Biochemist: How does a binder grip a surface where acidic side chains, which are costly to strip of water, lie among hydrophobic patches and exposed backbone? That is the problem at this site on a HicB family protein from Flavobacterium.

The target sequence is: MILNKNLMKVNVIIERGKDGTYGAYISSDNVPYGLIGEGKTVEEAKEDFYNSYEEMKEHYKVENKNFIELEFIFKS

The starting nanobody is: QVQLQESGGGLVQAGGSLRLSCAASGRTVSDLTMAWFRQTPGKEREFVAAIFWSGDGTLYADSVKGRLTISRGNAKNTVSLQMNVLKPDDTAVYYCAAKDRALGSALPYWGQGTQVTVSS

This is the structural model for those sequences.
């Protein structure tokens, strides 16, 4: 299924913490919901972040709310 | 269900310190990934810091690194944000947010917010 809509582009920062865990967060102040990701590798943190996004989308659908869709630009 | 209540906000001079606290009920904070976000008028919430349910894992936005420290107080079932060397740009309403490790990655639980005002 192809959706024809504009996506909000956001920078997602991926950083390695002191304990070796990778975290992912949105570095802007224009997204009306919170997402974070966590993993043992960059790829796991990205995957967790995508899962958080999909769970948030489902939450908005269940609540019958308009969901602002995002396009992620990952930065490390 | 998780309920969160922030406290510790107030007015502080630039260069000063402030400690925010977030009390959780309905779940033990050691089972939660908890985060702080902040918001200024006309903008959405901006990520500040997080502490992961998996132990000592922490994450900080670049704008606060070296100045803010997030920590967990298991005995009081709280998460704290120690804020040092505060700047006027840190003025915002600070929100505590949480997700349960058993319920997925989204941050569905939020507090009501506490105002931090940094004056010069």
């Amino acid at each position: 299924m192809i959706l024809n809509k504009n996506l909000m582009k956001v920078n997602v920062i991926i950083e390695r913490g002191k304990d070796g865990t990778y975290g992912a967060y949105i570095s802007s102040d224009n997204v009306p919901y919170g997402l974070i990701g966590e993993g043992k590798t960059v790829e796991e943190a990205k995957e967790d972040f995508y899962n958080s996004y999909e769970e948030m989308k489902e939450h908005y659908k269940v609540e019958n709310k308009n969901f602002i869709e995002l396009e992620f630009i990952f930065k490390s | 269900q998780v309920q969160l209540q922030e406290s510790g906000g107030g007015l502080v001079q630039a260069g000063g310190s402030l400690r925010l606290s977030c009390a959780a009920s309905g779940r033990t904070v050691s089972d939660l990934t908890m985060a702080w976000f902040r918001q200024t008028p006309g903008k959405e919430r901006e990520f500040v810091a997080a502490i992961f349910w998996s132990g000592d894992g922490t994450l900080y936005a670049d704008s606060v690194k070296g100045r803010l420290t997030i920590s967990r107080g298991n005995a009081k079932n709280t998460v704290s944000l120690q804020m040092n060397v505060l700047k006027p740009d840190d003025t915002a309403v600070y929100y505590c947010a949480a997700k349960d490790r058993a319920l997925g990655s989204a941050l569905p639980y939020w507090g009501q917010g506490t105002q931090v005002t940094v004056s010069s």

Structural biologist: The site spans strands, loops and a helical face. Every structure and every effect on binding here comes from computation, with nothing measured. Numbering runs sequentially along each chain, without an antibody scheme. Each step is compared with the incumbent, the best design so far.

Biochemist: What does p.Ala50Arg do in the nanobody's CDR2?

Structural biologist: It is predicted to diminish binding sharply. Ala50 only grazes target Ile36, and the arginine variant has no reliable pose. A long, charged side chain may not fit beside that hydrophobic residue, however acidic the wider surface.

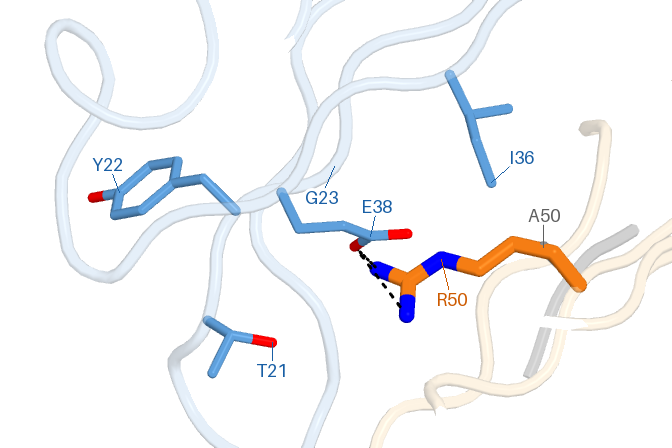
The p.Ala50Arg replacement near target Thr21, Ile36 and Glu38, with the old side chain gray, the new one orange and target residues blue. Dashes in these pictures mark polar contacts in a single prediction; the text goes by what most predictions agree on, which may be fewer bonds.

Biochemist: And p.Trp53Arg in CDR2 with p.Ala102Ser in CDR3?

Structural biologist: The pair ranks about level, so the incumbent stays. Arg53, like the tryptophan, merely brushes target Glu38 and forms no salt bridge. Neither residue at 102 makes a steady target contact.

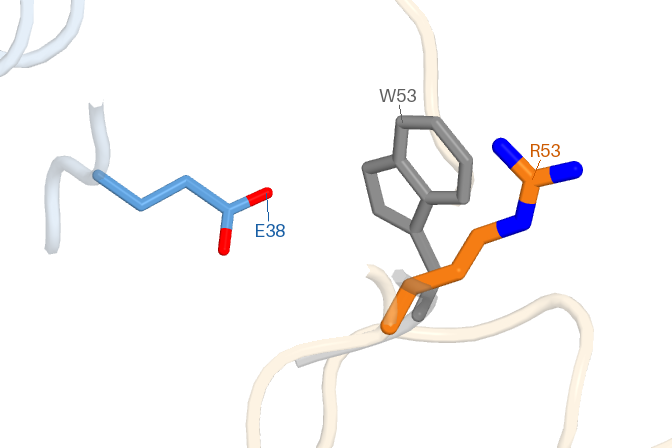
The p.Trp53Arg replacement beside target Glu38.

Biochemist: What about p.Leu59Thr, in CDR2?

Structural biologist: The modelled interface deteriorates severely. Leu59 lies against Glu15, Gly23 and Tyr25 on the target's strands, whereas the threonine variant cannot be placed with confidence. A shorter, more polar side chain probably fails to cover that patch.

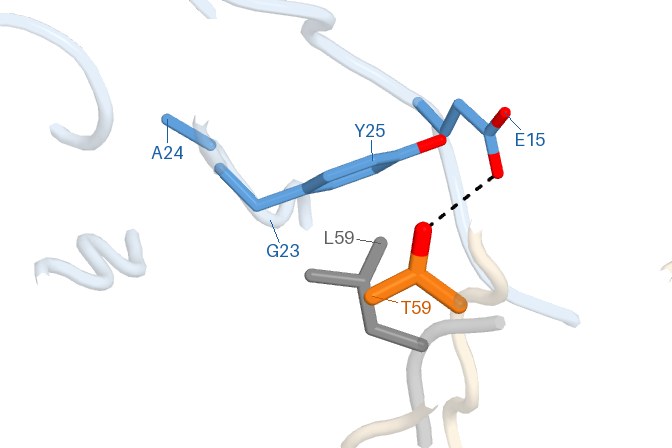
The p.Leu59Thr replacement with target Glu15, Gly23, Ala24 and Tyr25.

Biochemist: How does p.Gly57Ile in CDR2 fare alongside p.Gly104Ser in CDR3?

Structural biologist: It ranks far worse, with an uncertain pose. The backbone of Gly57 hydrogen-bonds to target Asp19, while Gly104 hardly meets target Glu55. Glycine allows backbone shapes that other residues resist, so either replacement could distort its loop.

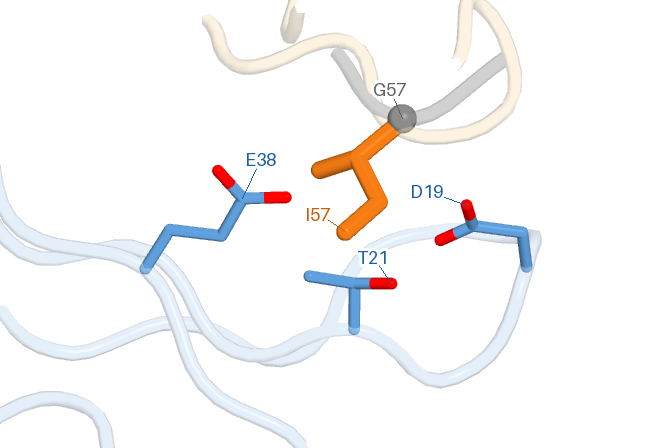
The p.Gly57Ile replacement laid onto the earlier design's pose, near target Asp19, Thr21 and Glu38.

Biochemist: What happens with p.Leu107Tyr in CDR3?

Structural biologist: It is greatly inferior by the score. Leu107 nestles against target Gly34 and Ile36, and no dependable pose emerges with tyrosine. I infer that this spot suits a flexible aliphatic group better than a rigid ring with a hydroxyl.

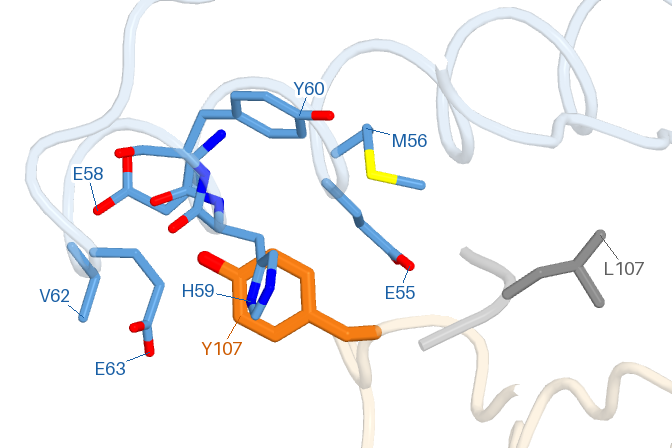
The p.Leu107Tyr replacement laid onto the earlier design's pose, near target Glu55, Met56, His59 and Tyr60.

Biochemist: And next door, p.Ala106Lys?

Structural biologist: Predicted binding diminishes steeply. Ala106 makes a backbone hydrogen bond to target Glu55, and the lysine variant has no trustworthy placement. Charge pairing might seem attractive, but perhaps the amine would be partly buried without a well-placed partner.

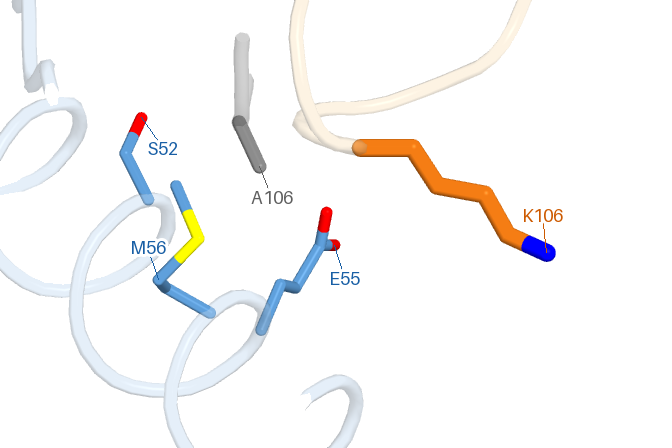
The p.Ala106Lys replacement with target Ser52, Glu55 and Met56.

Biochemist: What of p.Ser105Tyr, in the same loop?

Structural biologist: The score is essentially unchanged, and serine stays. Ser105 hydrogen-bonds to target Asp48, rests on Ser52, and bonds through its backbone to Ser52 and Glu55. Tyrosine keeps only a glancing contact with Glu55. The contacts don't explain why that loss costs so little.

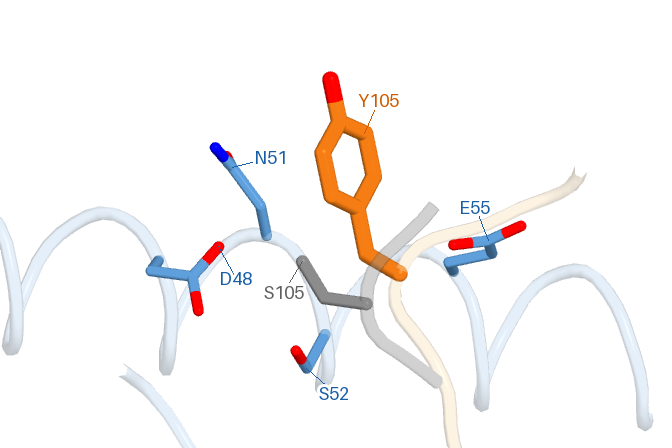
The p.Ser105Tyr replacement with target Asp48, Asn51, Ser52 and Glu55.

Biochemist: Back in CDR2, what do p.Asp56Ser and p.Leu59Gly do together?

Structural biologist: The modelled interface deteriorates badly, leaving the pose in doubt. Asp56 scarcely reaches target Asp19, but glycine at 59 removes the whole side chain that covers target Gly23 and Tyr25. Given the threonine result, I suspect the missing leucine, although this step doesn't isolate it.

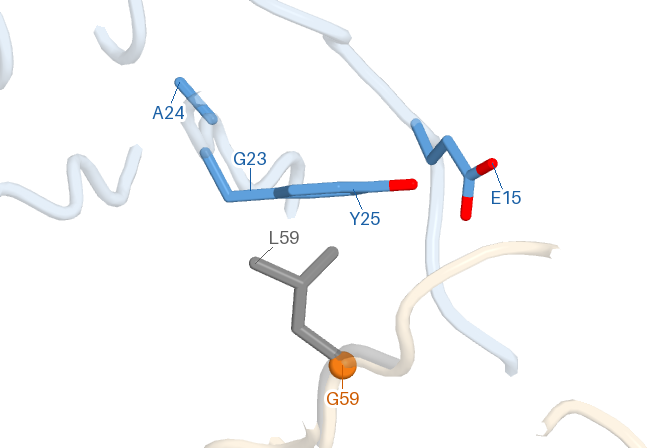
The p.Leu59Gly replacement laid onto the earlier design's pose, with target Glu15, Gly23, Ala24 and Tyr25.

Biochemist: Suppose p.Gly57Ile is paired with p.Ala106Leu?

Structural biologist: That ranks much worse, without a credible pose. Both original residues make backbone hydrogen bonds, Gly57 to target Asp19 and Ala106 to target Glu55. Isoleucine at 57 is common to two poor variants, which casts suspicion on it and leaves the effect of Leu106 unresolved.

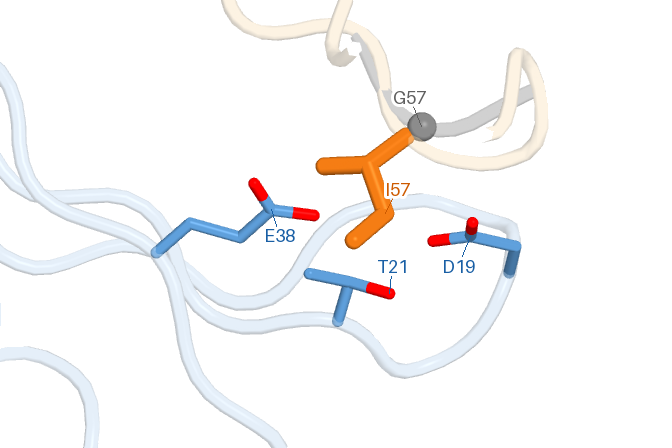
The p.Gly57Ile replacement, from the variant with p.Ala106Leu, laid onto the earlier design's pose near target Asp19, Thr21 and Glu38.

Biochemist: How about p.Phe52Tyr in CDR2 with p.Ser105Asp in CDR3?

Structural biologist: They are predicted to diminish binding heavily, and the pose is unreliable. Phe52 sits on target Thr21, Gly23 and Glu38, where an added hydroxyl might be crowded. Aspartate at 105 would bring negative charge toward target Asp48 and Glu55. Either could be responsible.

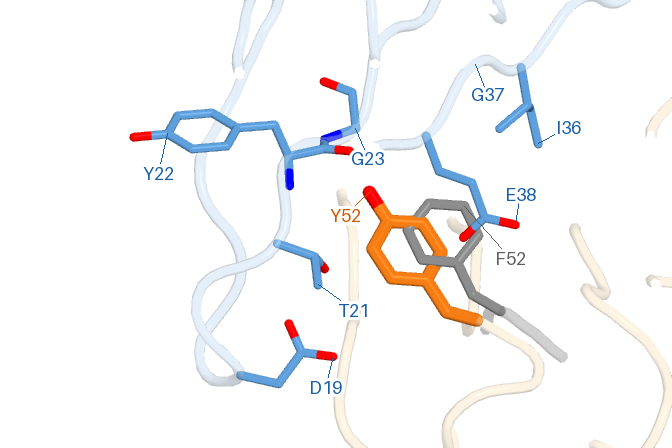
The p.Phe52Tyr replacement with target residues including Thr21, Gly23 and Glu38.

Biochemist: And p.Phe52Ser alone?

Structural biologist: It is far inferior by the score, again with no convincing pose. Target Gly23 has no side chain, so it offers a flat surface for the phenyl ring, which serine presumably leaves uncovered. This result can be assigned to position 52 itself.

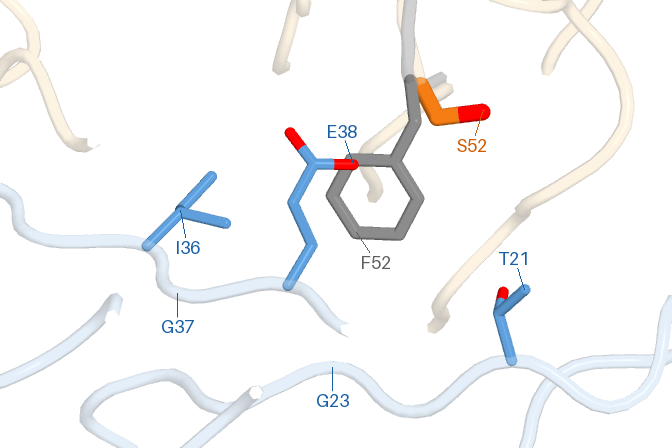
The p.Phe52Ser replacement with target Thr21, Gly23, Ile36 and Glu38.

Biochemist: What does the neighbouring p.Trp53Ser do?

Structural biologist: It is predicted to boost binding and becomes the incumbent. Serine, like tryptophan, only skims target Glu38, and elsewhere nanobody Glu44 stops packing against target Asp29. Those contacts don't account for the gain. Shedding unused bulk might help the loop settle, which would fit the earlier tie with bulky arginine.

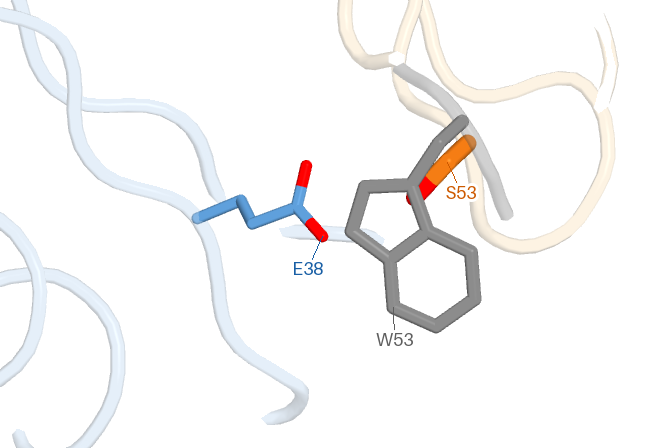
The p.Trp53Ser replacement beside target Glu38.

Biochemist: With Ser53 in place, what about p.Met34Ile in CDR1?

Structural biologist: The modelled interface improves, and Ile34 is carried forward. Neither side chain contacts the target consistently. Elsewhere, nanobody Lys99 gains a salt bridge to target Glu38, while Leu107 loses its packing on target Gly34. Position 34 usually points into a nanobody's core, so the effect may come through repositioned loops.

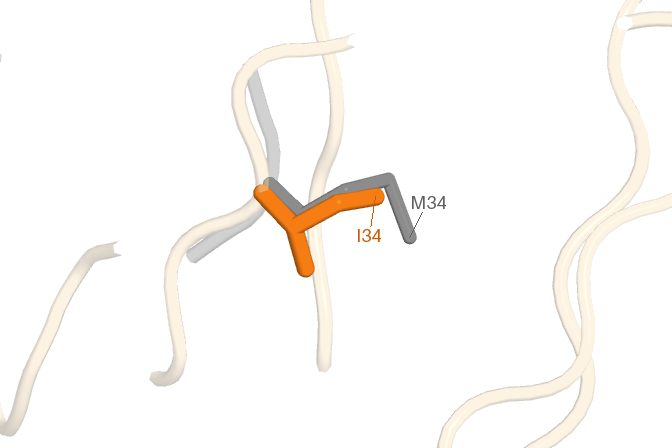
The p.Met34Ile replacement, with no target residue close enough to be drawn.

Biochemist: On that background, what does p.Ala106Ser give?

Structural biologist: It ranks about the same, so alanine remains. Ala106 now rests against target Glu55 as well as bonding to it through the backbone. Serine keeps both contacts and adds a side-chain hydrogen bond, which may only repay the cost of displacing water.

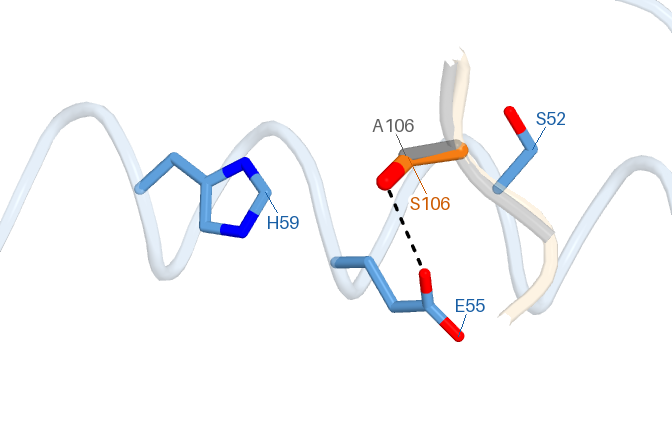
The p.Ala106Ser replacement with target Ser52, Glu55 and His59.

Biochemist: And p.Gly104Pro, also in CDR3?

Structural biologist: Predicted binding diminishes greatly. Both residues make only the faintest contact with target Glu55, so direct interactions offer no explanation. Proline restricts the backbone, and this loop may need glycine's freedom, consistent with the poor pair containing Ser104.

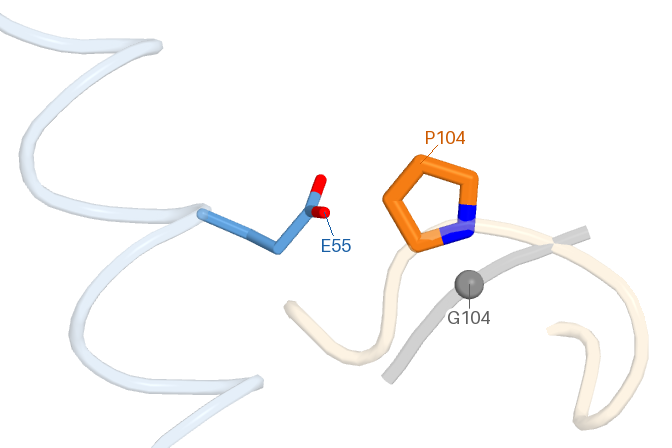
The p.Gly104Pro replacement beside target Glu55.

Biochemist: What follows from p.Thr58Ile in CDR2?

Structural biologist: It ranks worse, though less drastically, and threonine stays. Either side chain is only marginally in touch with target Gly17. The contacts leave the decline unexplained, but trading a hydroxyl for hydrocarbon could be unfavorable if it faces solvent.

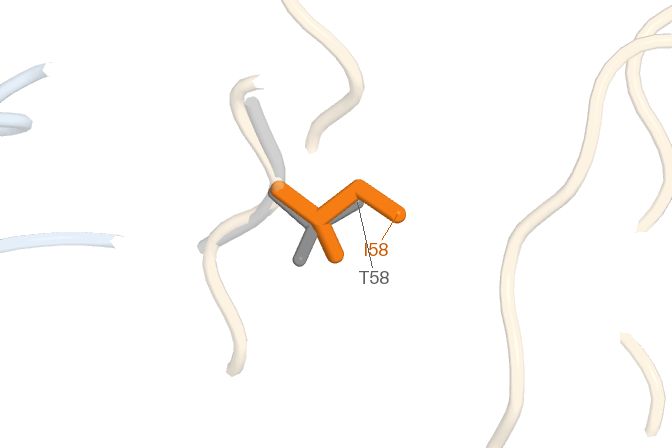
The p.Thr58Ile replacement, with no target residue close enough to be drawn.

Biochemist: What about p.Ala106Ile with p.Pro108Ser, both in CDR3?

Structural biologist: The pair is superior by the score and takes over as the incumbent. Ile106 gives up the backbone bond to target Glu55 but packs across Ser52, Glu55, Met56 and His59 on the helix. Position 108 has no lasting target contact before or after.

Elsewhere, nanobody Ser54 gains a hydrogen bond to target Glu38, Ser105 gains one to Glu55, and Glu44 packs against Asp29 again. Nanobody Thr33 loses a hydrogen bond to Glu38, and Lys99 loses its salt bridges to Glu38 and Asp48. Broader nonpolar packing is a plausible cause of the gain, but removing proline could also reshape the loop, so neither replacement earns sole credit.

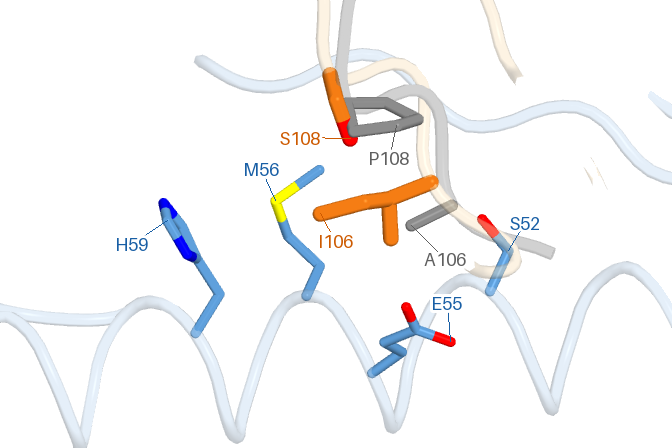
The p.Ala106Ile and p.Pro108Ser replacements, with target Ser52, Glu55, Met56 and His59.

Biochemist: Which design comes out best overall?

Structural biologist: The one carrying p.Met34Ile, p.Trp53Ser, p.Ala106Ile and p.Pro108Ser. It ranks far better than the start, with a confidently predicted interface.

Its sequence is: QVQLQESGGGLVQAGGSLRLSCAASGRTVSDLTIAWFRQTPGKEREFVAAIFSSGDGTLYADSVKGRLTISRGNAKNTVSLQMNVLKPDDTAVYYCAAKDRALGSILSYWGQGTQVTVSS

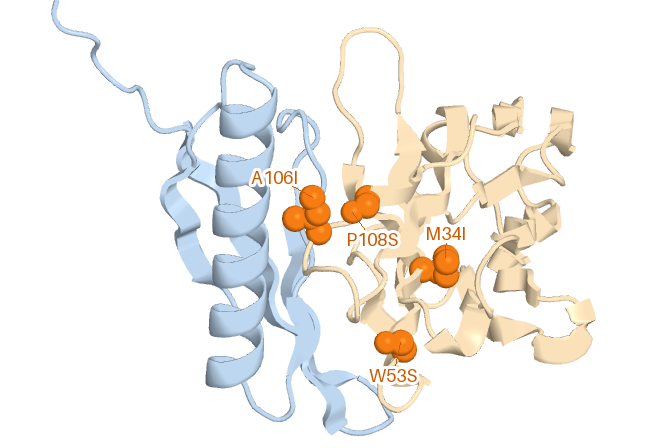
The whole final complex, with the target pale blue, the nanobody pale orange and side chains that differ from the start as orange spheres.

Biochemist: So what does this target want from a binder?

Structural biologist: The predictions favor hydrophobic side chains fitted to its strands and helix. Nanobody Phe52 and Leu59 cover the area around target Gly23, Leu107 meets Gly34 and Ile36, and Ile106, accompanied by Ser108, lies along the helix. The framework contributes too, with Phe37 on target Gly34 and Phe47 on Tyr25 and Ile36, though no step varies those residues.

Polar partners meet the target's acids in the final model. Nanobody Lys43 pairs with Asp29, Lys65 with Glu15, and Arg101 with Glu38 and Asp48, while Ser54 and Ser105 supply hydrogen bonds. Away from the main contacts, the predictions prefer serine at 53, isoleucine at 34 and threonine at 58.

They favor keeping position 50 small and retaining glycine at 104 and probably 57. They argue against shrinking Phe52 or Leu59, putting tyrosine at 107, and adding positive charge at 50 or 106 simply because the target is acidic.